# Nanobody variants against a Polyphaga ubiquitin-like domain-containing protein

Target, a ubiquitin-like domain-containing protein from Polyphaga (possibly a single domain of it): MTDTFKVNIKIRRFDLNDKPEFEVKQIDINPNLDYNSLRQFLYSYFGLKEEDDKVIKIRNQNLILVPLTNLTEVNSSDNFFIIDIAKIQDTTRSTVNLQDAYLDAVRQKIKNMESRVAKVESLMPQIQLRRQAHMEETVQNMSTRVAFLNKRIDDLTPPQWKSKMPVTIS

Starting nanobody, numbered sequentially along the chain: QVQLVESGGGLVQPGGRLRLSCAASGFDGKPYKMQWYRQSPGTERELVAAINIILGTIDYGDSVKGRFTISRDNAKTTVYLEMNSLKPEDTATYYCSAKLGEEEYWGRGTQVTVSS

This is the structural model for those sequences.
């Protein structure tokens, strides 16, 4: 049997009211709860359907957007979480989801750059020897190759997500 | 349309056991919580057991703790109340309820009578 712990939440239903007041509640959370079960609970608890144009935003006590799974942290330093529910057209387009996607994109770019640096380091002894031989060829090809690699690094940076917000896949 | 159908009630001797079932259908979404309440004539409705269908958390009323067990099926559309060591004071109409959003839905109830 897994023990549960209590989590304090403050709820605002922007989907129901233009100026909602906080509704304070306490919920029991199983710390082993996975993301899908937590999401299903929140949807049912708030009466939301998968096809609704509504988004759930969770912030910690410092008003920083956090993932849903932070609700399952037993020894969290946060005393409460703020849960805002809004219509997608009334919000900065899935602000929480865009931040999560943006962070994942940054992590992926860092990983890709680390991989590129590792390859360069393994080839470093020969770079000096080949530099002169490739000078003319490199000039012509550099912008194409650098743009291609930079596009791969930038795939998750914000040209299509310039609002700096993650996209929710549900 | 939403339906909660209780079954499994009946007459049983003290110390006996019964298993109640509550089948839920017609919900627009999945309820997050299902509960068993009971009511004897002349008394107020009393919480017997509650289960959060999604989180798996369970609460029992003080008078039934250790004797009754609430559970759910694999599809999570039916909840059960296993009643052991039944006493005459457990005689009541047992109601199933379910919560979805701010709505609470109720069944028609099933009678449980514990007597010699």
């Amino acid at each position: 049997m897994t023990d549960t712990f209590k989590v304090n939440i403050k709820i605002r239903r922007f989907d129901l009211n233009d100026k909602p007041e906080f509704e304070v509640k306490q919920i029991d959370i199983n710390p082993n709860l996975d993301y899908n079960s937590l999401r299903q609970f929140l949807y049912s608890y708030f009466g939301l359907k998968e096809e609704d144009d509504k988004v759930i935003k969770i912030r910690n006590q410092n008003l920083i957007l956090v993932p849903l799974t932070n609700l399952t942290e037993v020894n969290s330093s946060d005393n409460f979480f703020i849960i805002d529910i809004a219509k997608i057209q009334d919000t900065t387009r899935s602000t929480v989801n865009l931040q999560d996607a943006y962070l994942d994109a940054v992590r992926q770019k860092i990983k890709n750059m680390e991989s590129r640096v590792a390859k360069v380091e393994s080839l470093m002894p020969q770079i000096q020897l080949r530099r002169q031989a490739h000078m003319e060829e490199t000039v012509q090809n550099m912008s194409t190759r650098v743009a291609f690699l930079n596009k791969r690094i930038d795939d998750l940076t914000p040209p299509q997500w310039k609002s700096k917000m993650p996209v929710t896949i549900s | 349309q939403v339906q909660l159908v209780e079954s499994g009630g009946g007459l049983v001797q003290p110390g006996g056991r019964l298993r109640l079932s509550c089948a839920a259908s017609g919900f627009d979404g999945k309820p997050y919580k299902m509960q068993w309440y009971r009511q004897s004539p002349g008394t107020e409705r009393e919480l017997v057991a509650a289960i959060n269908i999604i989180l798996g958390t369970i609460d029992y009323g003080d008078s039934v703790k250790g004797r009754f067990t609430i559970s759910r099926d694999n599809a999570k559309t039916t909840v059960y109340l296993e009643m052991n060591s039944l006493k005459p004071e457990d005689t009541a109409t047992y109601y199933c309820s379910a919560k979805l959003g701010e709505e609470e839905y109720w069944g028609r109830g099933t009678q449980v009578t514990v007597s010699s």

All structures and binding outcomes here came from computation, not from experiment.

## The CDR loops around the target helix

The first variant combined Tyr32Arg in CDR1 with Gly101Ile in CDR3. Tyr32 lay against the target's helical Phe41, Ser44 and Tyr45 and made a backbone hydrogen bond to Ser44, while Gly101 bonded to the same serine, backbone to backbone. The pair was predicted to diminish binding sharply. The variant could not be placed reliably on the target. Losing an aromatic ring or crowding a close backbone approach could each account for that.

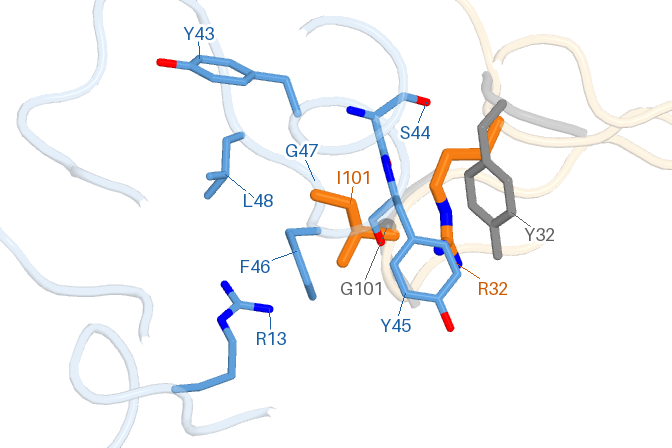
Gly101Ile and Tyr32Arg laid onto the earlier pose near target Tyr43 to Leu48 and Arg13, with old side chains gray, new ones orange and target residues blue. Each close-up shows one of several predicted models, with close polar atoms joined by dashes; the text goes by what most predictions agree on, which may be fewer bonds.

Next came Lys30Leu in CDR1 with Ile53Leu in CDR2. Lys30 made a backbone hydrogen bond to target Ser44, and Ile53 had no consistent partner. Predicted binding was essentially unchanged, so the starting design remained the current lead. Leu30 kept the bond, which likely needed no particular side chain, and Leu53 also stayed clear of the target.

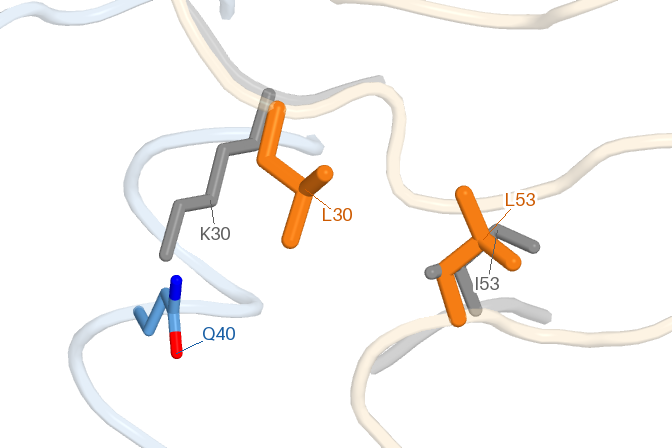
Lys30Leu and Ile53Leu, with target Gln40.

Leu55Gln changed a CDR2 residue that rested on target Leu33 and Phe41. This mutation was predicted to boost binding greatly, and the variant became the current lead. Gln55 retained both contacts, leaned on target Asn30, and hydrogen-bonded to the backbone of target Asp28 and Asn30. Its own backbone also bonded to Asn30. Glutamine probably suited this spot because its methylene groups could cover the hydrophobic patch while its amide reached polar backbone atoms that leucine could not satisfy.

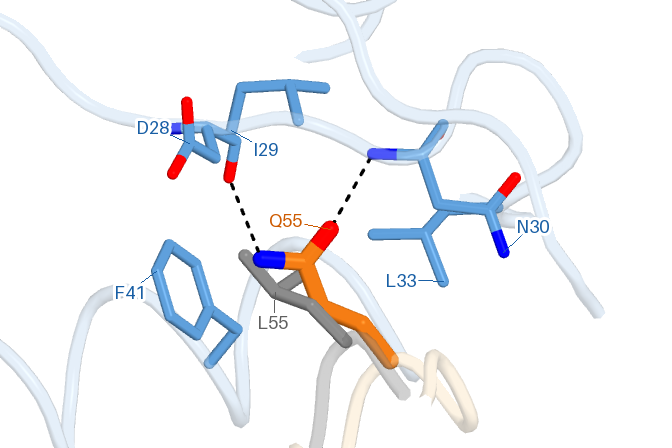
Leu55Gln, with target Asp28, Ile29, Asn30, Leu33 and Phe41.

## CDR3 and CDR1 side chains

Glu102Asp shortened an acidic CDR3 residue that, in the current lead, formed a salt bridge with target Lys25 and sat near the like-charged target Glu23. The change had little effect on predicted binding and was not kept. Asp102 preserved the salt bridge and no longer lay close to Glu23, suggesting that either acid could serve.

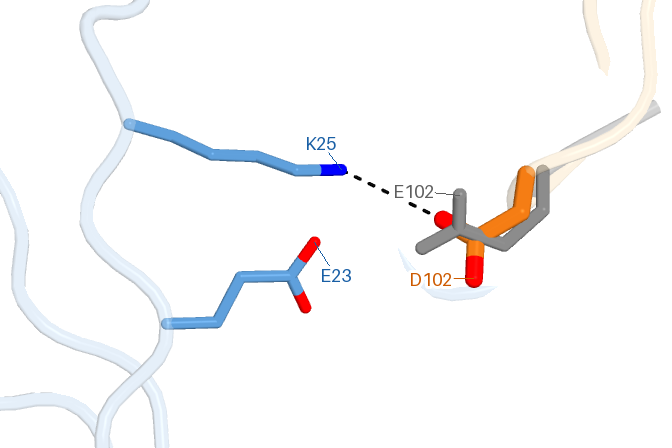
Glu102Asp, with target Glu23 and Lys25.

In CDR1, Pro31Ala replaced a proline that only grazed target Ser44. Binding was predicted to diminish, and the proline stayed. Ala31 brushed the serine just as lightly, so the contacts did not explain the loss. Proline's restricted backbone may have helped hold the neighboring binder residues in place.

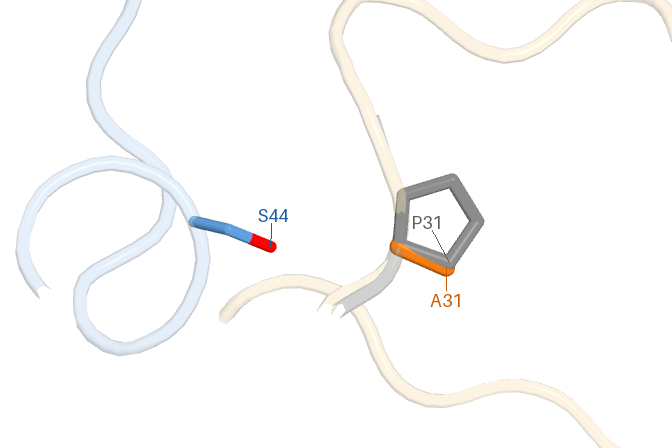
Pro31Ala, with target Ser44.

Gly101Asn and Glu102Tyr were then tried together, altering the glycine that bonded to the backbone of target Ser44 and the acid paired with target Lys25. This variant was predicted to diminish binding and was set aside. Asn101 made backbone bonds with target Ser44 and Tyr45 and touched Phe46 and Gly47. Tyr102 hydrogen-bonded to target Arg13 and the Tyr45 backbone, and lay against Tyr45 and Phe46. These additions may have failed to repay the lost salt bridge or the strain of replacing glycine.

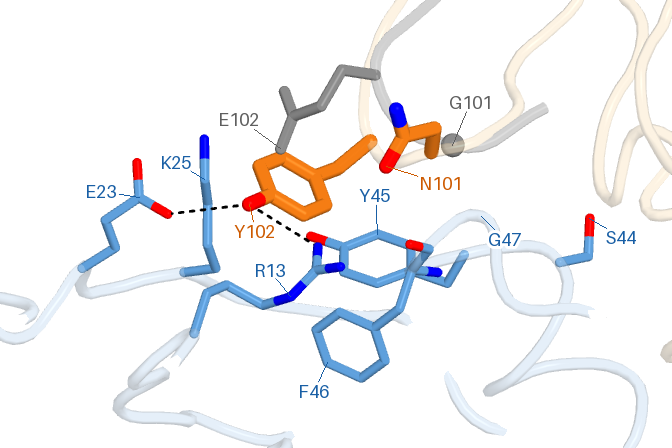
Gly101Asn and Glu102Tyr, with target Arg13, Glu23, Lys25 and Ser44 to Gly47.

## CDR2 and the target strand

The next variant paired Asn52Tyr with Thr57Leu. In the current lead, Asn52 made only glancing contact with target Phe41, and Thr57 touched target Thr4 and Asn30. Together the mutations were predicted to boost binding, and both joined Gln55 in the current lead. Tyr52 lay against target Phe41 and Asp28 and hydrogen-bonded to the latter, while Leu57 stretched along target Asp28, Ile29 and Asn30. The larger side chains plausibly filled out the interface between strand and helix, though their separate shares were unknown.

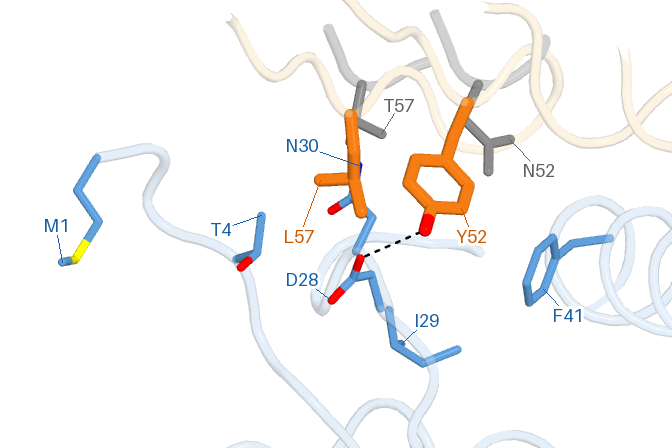
Thr57Leu and Asn52Tyr, with target Met1, Thr4, Asp28, Ile29, Asn30 and Phe41.

Tyr52Lys put a positive charge in place of the ring that contacted target Asp28 and Phe41. It was predicted to diminish binding substantially, so Tyr52 was retained. Lys52 formed a salt bridge with target Asp28 but lost Phe41, and binder Leu57 traded its contact with that aspartate for target Thr4. The ion pair apparently could not offset the lost aromatic contact and the cost of drawing a charge out of water.

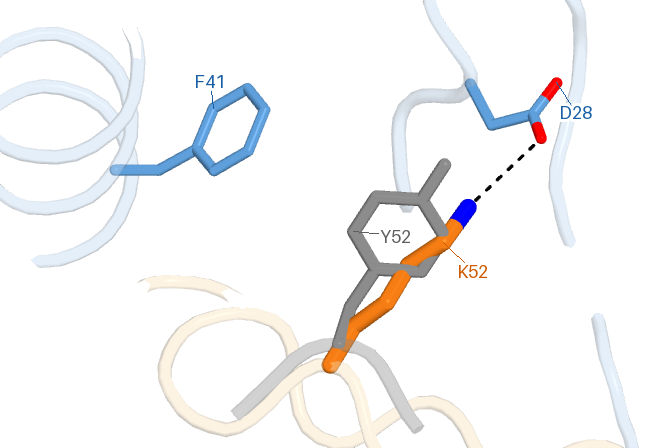
Tyr52Lys, with target Asp28 and Phe41.

## Positions in each of the three loops

Lys30Leu was tried alone, at the CDR1 position whose backbone bonded to target Ser44. Predicted binding held about level, and the current lead stood. Leu30 again preserved the bond, supporting the idea that the main chain did the work here.

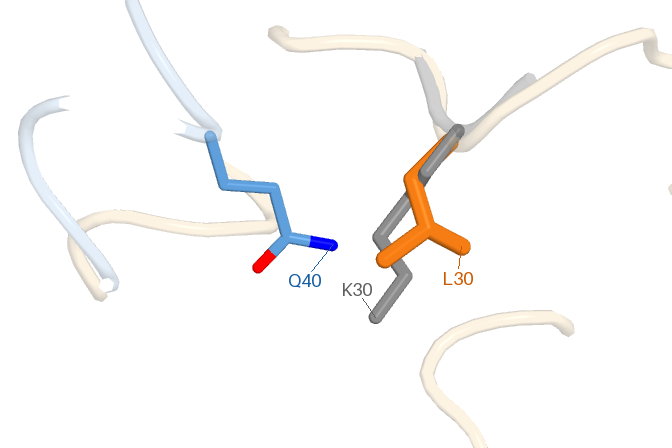
Lys30Leu, with target Gln40.

Glu102Lys reversed the charge of the CDR3 residue that paired with target Lys25 near Glu23. A steep drop in binding was predicted, and the mutation was discarded. No dependable complex emerged. Although lysine might have complemented Glu23, it would have removed the salt bridge and faced another positive charge at Lys25. This fitted the tolerance of aspartate and the poorer showing of the variant containing Tyr102.

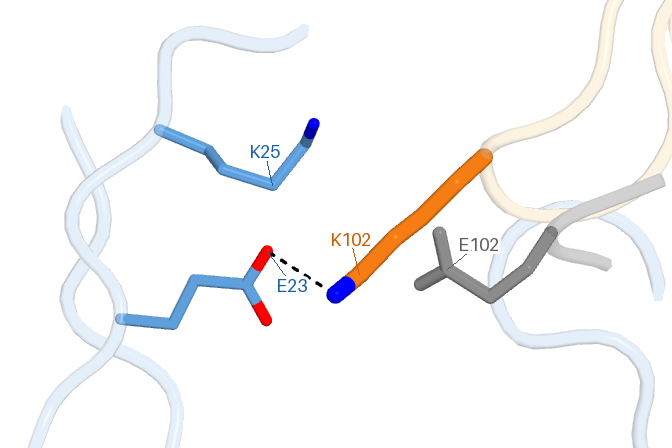
Glu102Lys, with target Glu23 and Lys25.

Ile53Leu, also on its own, changed the CDR2 residue that lacked a consistent target partner. It was predicted neither to boost nor to diminish binding appreciably, and Ile53 stayed. Leu53 likewise made no lasting contact, so the target probably had little means of distinguishing the two isomers.

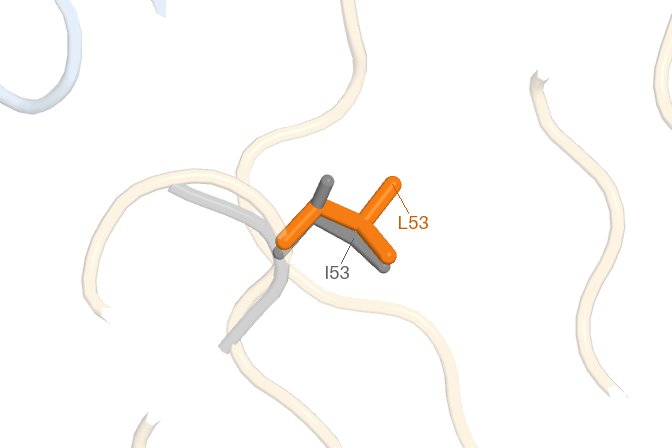
Ile53Leu, with no target residue near enough to be drawn.

## CDR1 at the helix and the adjoining loop

Asp28Thr and Tyr32Leu altered both ends of the contacting stretch of CDR1. The binder's Asp28 lay against target Lys49 in a salt bridge, and Tyr32 covered target Phe41, Ser44 and Tyr45. The combination was predicted to diminish binding severely and was dropped. The variant's position on the target was uncertain. Threonine could not supply the charge, and leucine offered less surface than tyrosine, so either could have been responsible.

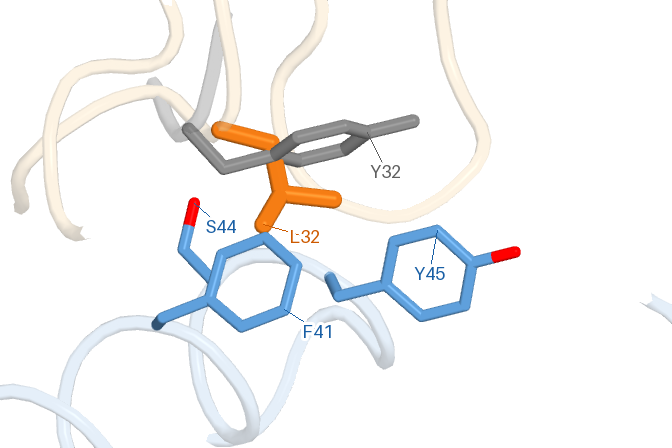
Tyr32Leu laid onto the earlier pose, with target Phe41, Ser44 and Tyr45.

Another CDR1 variant joined Asp28Ser to Pro31Ala, replacing the partner of target Lys49 and the proline that skimmed target Ser44. Here too binding was predicted to diminish greatly, leaving the current lead in place. No trustworthy binding arrangement was found. Pro31Ala alone had cost less in an earlier lead, which hinted that losing the salt bridge added to the damage, although binder Asp28 was never changed by itself.

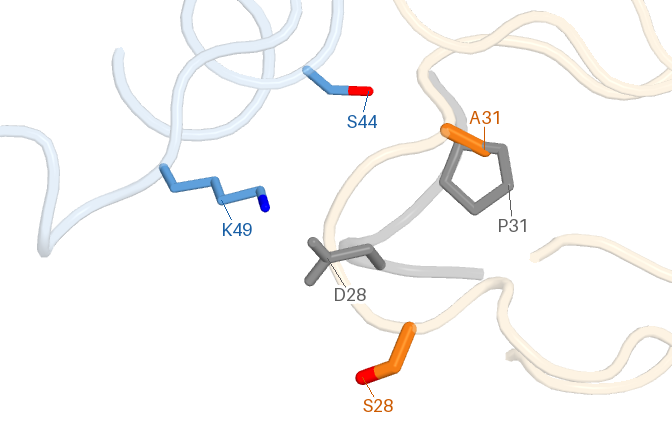
Asp28Ser and Pro31Ala laid onto the earlier pose, with target Ser44 and Lys49.

## CDR2 between the strand and the helix

Gln55Tyr replaced the residue that hydrogen-bonded to the backbone of target Asp28 and Asn30 while resting on Leu33 and Phe41. The prediction was for greatly diminished binding, and Gln55 was kept. The model did not settle on a credible complex. A bulky, rigid ring probably could not reproduce the amide's paired donor and acceptor in that space.

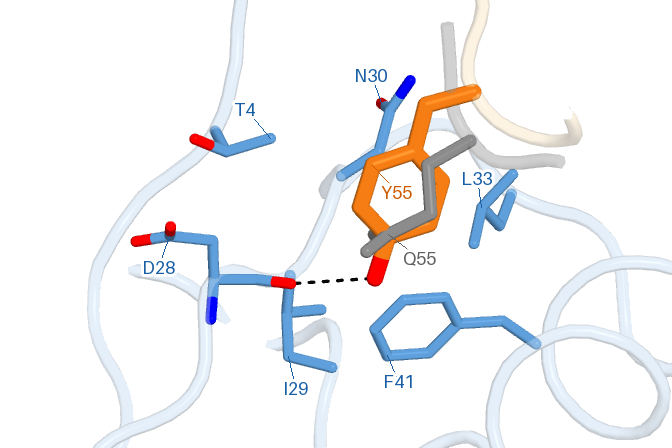
Gln55Tyr, with target Thr4, Asp28, Ile29, Asn30, Leu33 and Phe41.

Gln55Leu restored the starting residue at that same site, now alongside binder Tyr52 and Leu57. The reversion was predicted to diminish binding markedly and was not adopted. Unlike the starting design, this variant could not be positioned with confidence. Tyr52 and Leu57 thus appeared unable to compensate for losing glutamine's hydrogen bonds to the target backbone.

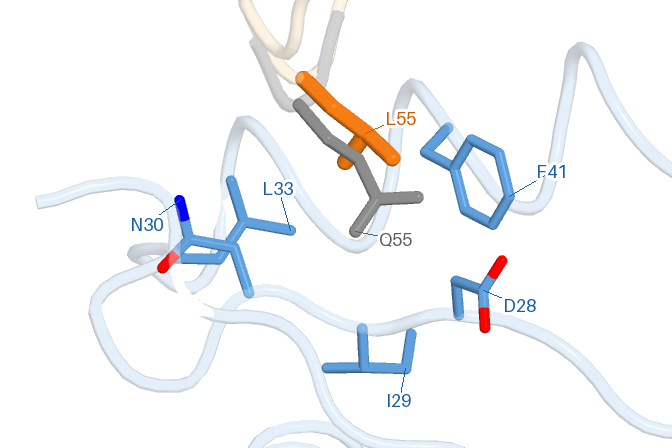
Gln55Leu, with target Asp28, Ile29, Asn30, Leu33 and Phe41.

## Position 30 with CDR3 and CDR2

Lys30Leu was next combined with Leu100Tyr in CDR3. Both original residues met target Ser44, Lys30 through a backbone bond and Leu100 by resting against it. Predicted binding stayed much the same, and neither mutation was carried forward. Leu30 kept its bond. Tyr100 still touched Ser44, reached target Gly47 and hydrogen-bonded to the backbone of target Leu48. These added contacts brought no evident gain, perhaps because they merely replaced interactions with water.

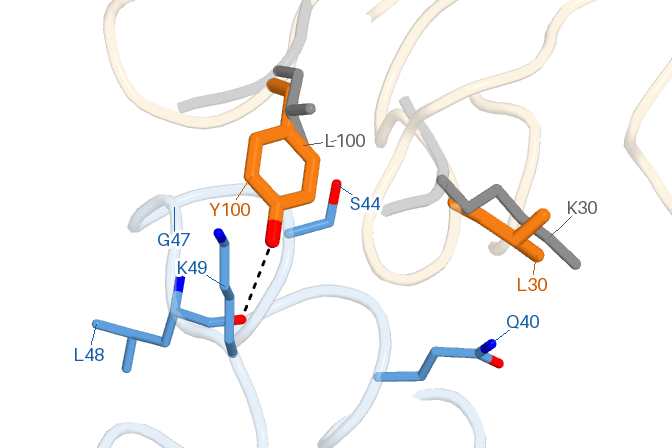
Leu100Tyr and Lys30Leu, with target Gln40, Ser44, Gly47, Leu48 and Lys49.

Lys30Asp was paired with Leu57Thr. Lys30 supplied its backbone bond to target Ser44, and Leu57 lay along target Asp28, Ile29 and Asn30. The pair was predicted to diminish binding, so the current lead was unchanged. Asp30 maintained the bond, while Thr57 returned to target Thr4 and Asn30, giving up Asp28 and Ile29. Reduced contact with the strand was a plausible cause, but the new charge at binder position 30 could also have contributed.

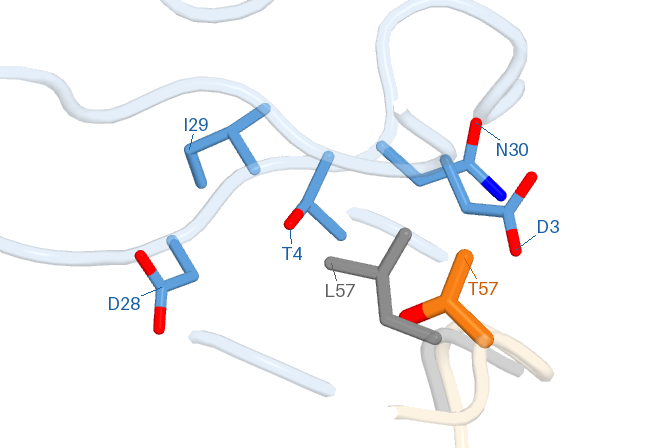
Leu57Thr, with target Asp3, Thr4, Asp28, Ile29 and Asn30.

## The resulting interface

The best design carried Asn52Tyr, Leu55Gln and Thr57Leu, all in CDR2. It was predicted to bind far better than the starting nanobody, with moderate confidence in the modelled interface.

Final sequence: QVQLVESGGGLVQPGGRLRLSCAASGFDGKPYKMQWYRQSPGTERELVAAIYIIQGLIDYGDSVKGRFTISRDNAKTTVYLEMNSLKPEDTATYYCSAKLGEEEYWGRGTQVTVSS

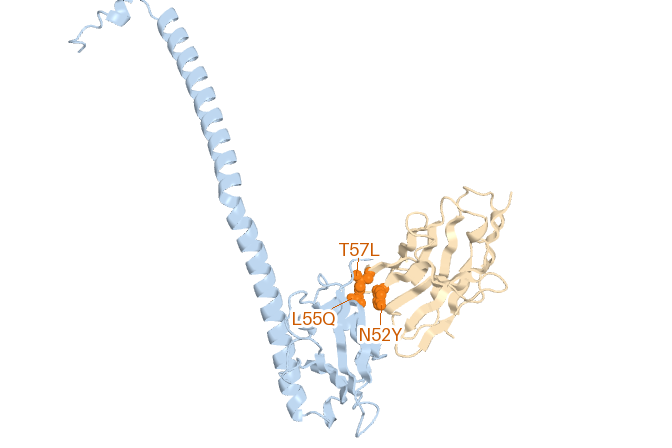
The whole final complex, with the target pale blue, the binder pale orange and side chains that differ from the start as orange spheres.

The predictions favored a binder that covered the target helix around Phe41 and Ser44 and also engaged the stretch from target Asp28 to Asn30. The clearest preference was for glutamine at binder position 55, combining hydrophobic contact with hydrogen bonds to the target backbone. Beside it, the favored pairing was tyrosine at 52, spanning target Asp28 and Phe41, and leucine at 57 along the strand. Binder Ile54, never varied, contacted target Ser37, Gln40 and Phe41.

Elsewhere, the predictions favored keeping an acid at binder 102 for target Lys25 and proline at 31. They also supported binder Asp28 opposite target Lys49, aromatic Tyr32 on the helix and small Gly101 beside target Ser44, though these three were changed only in pairs. Leucine at binder 30 or 53 and tyrosine at 100 were tolerated without gain.

The changes to avoid, by these predictions, were leucine or tyrosine at binder 55, lysine at 52 or 102, and alanine at 31. A new salt bridge or extra contacts did not reliably improve predicted binding, especially when they displaced an interaction already in place.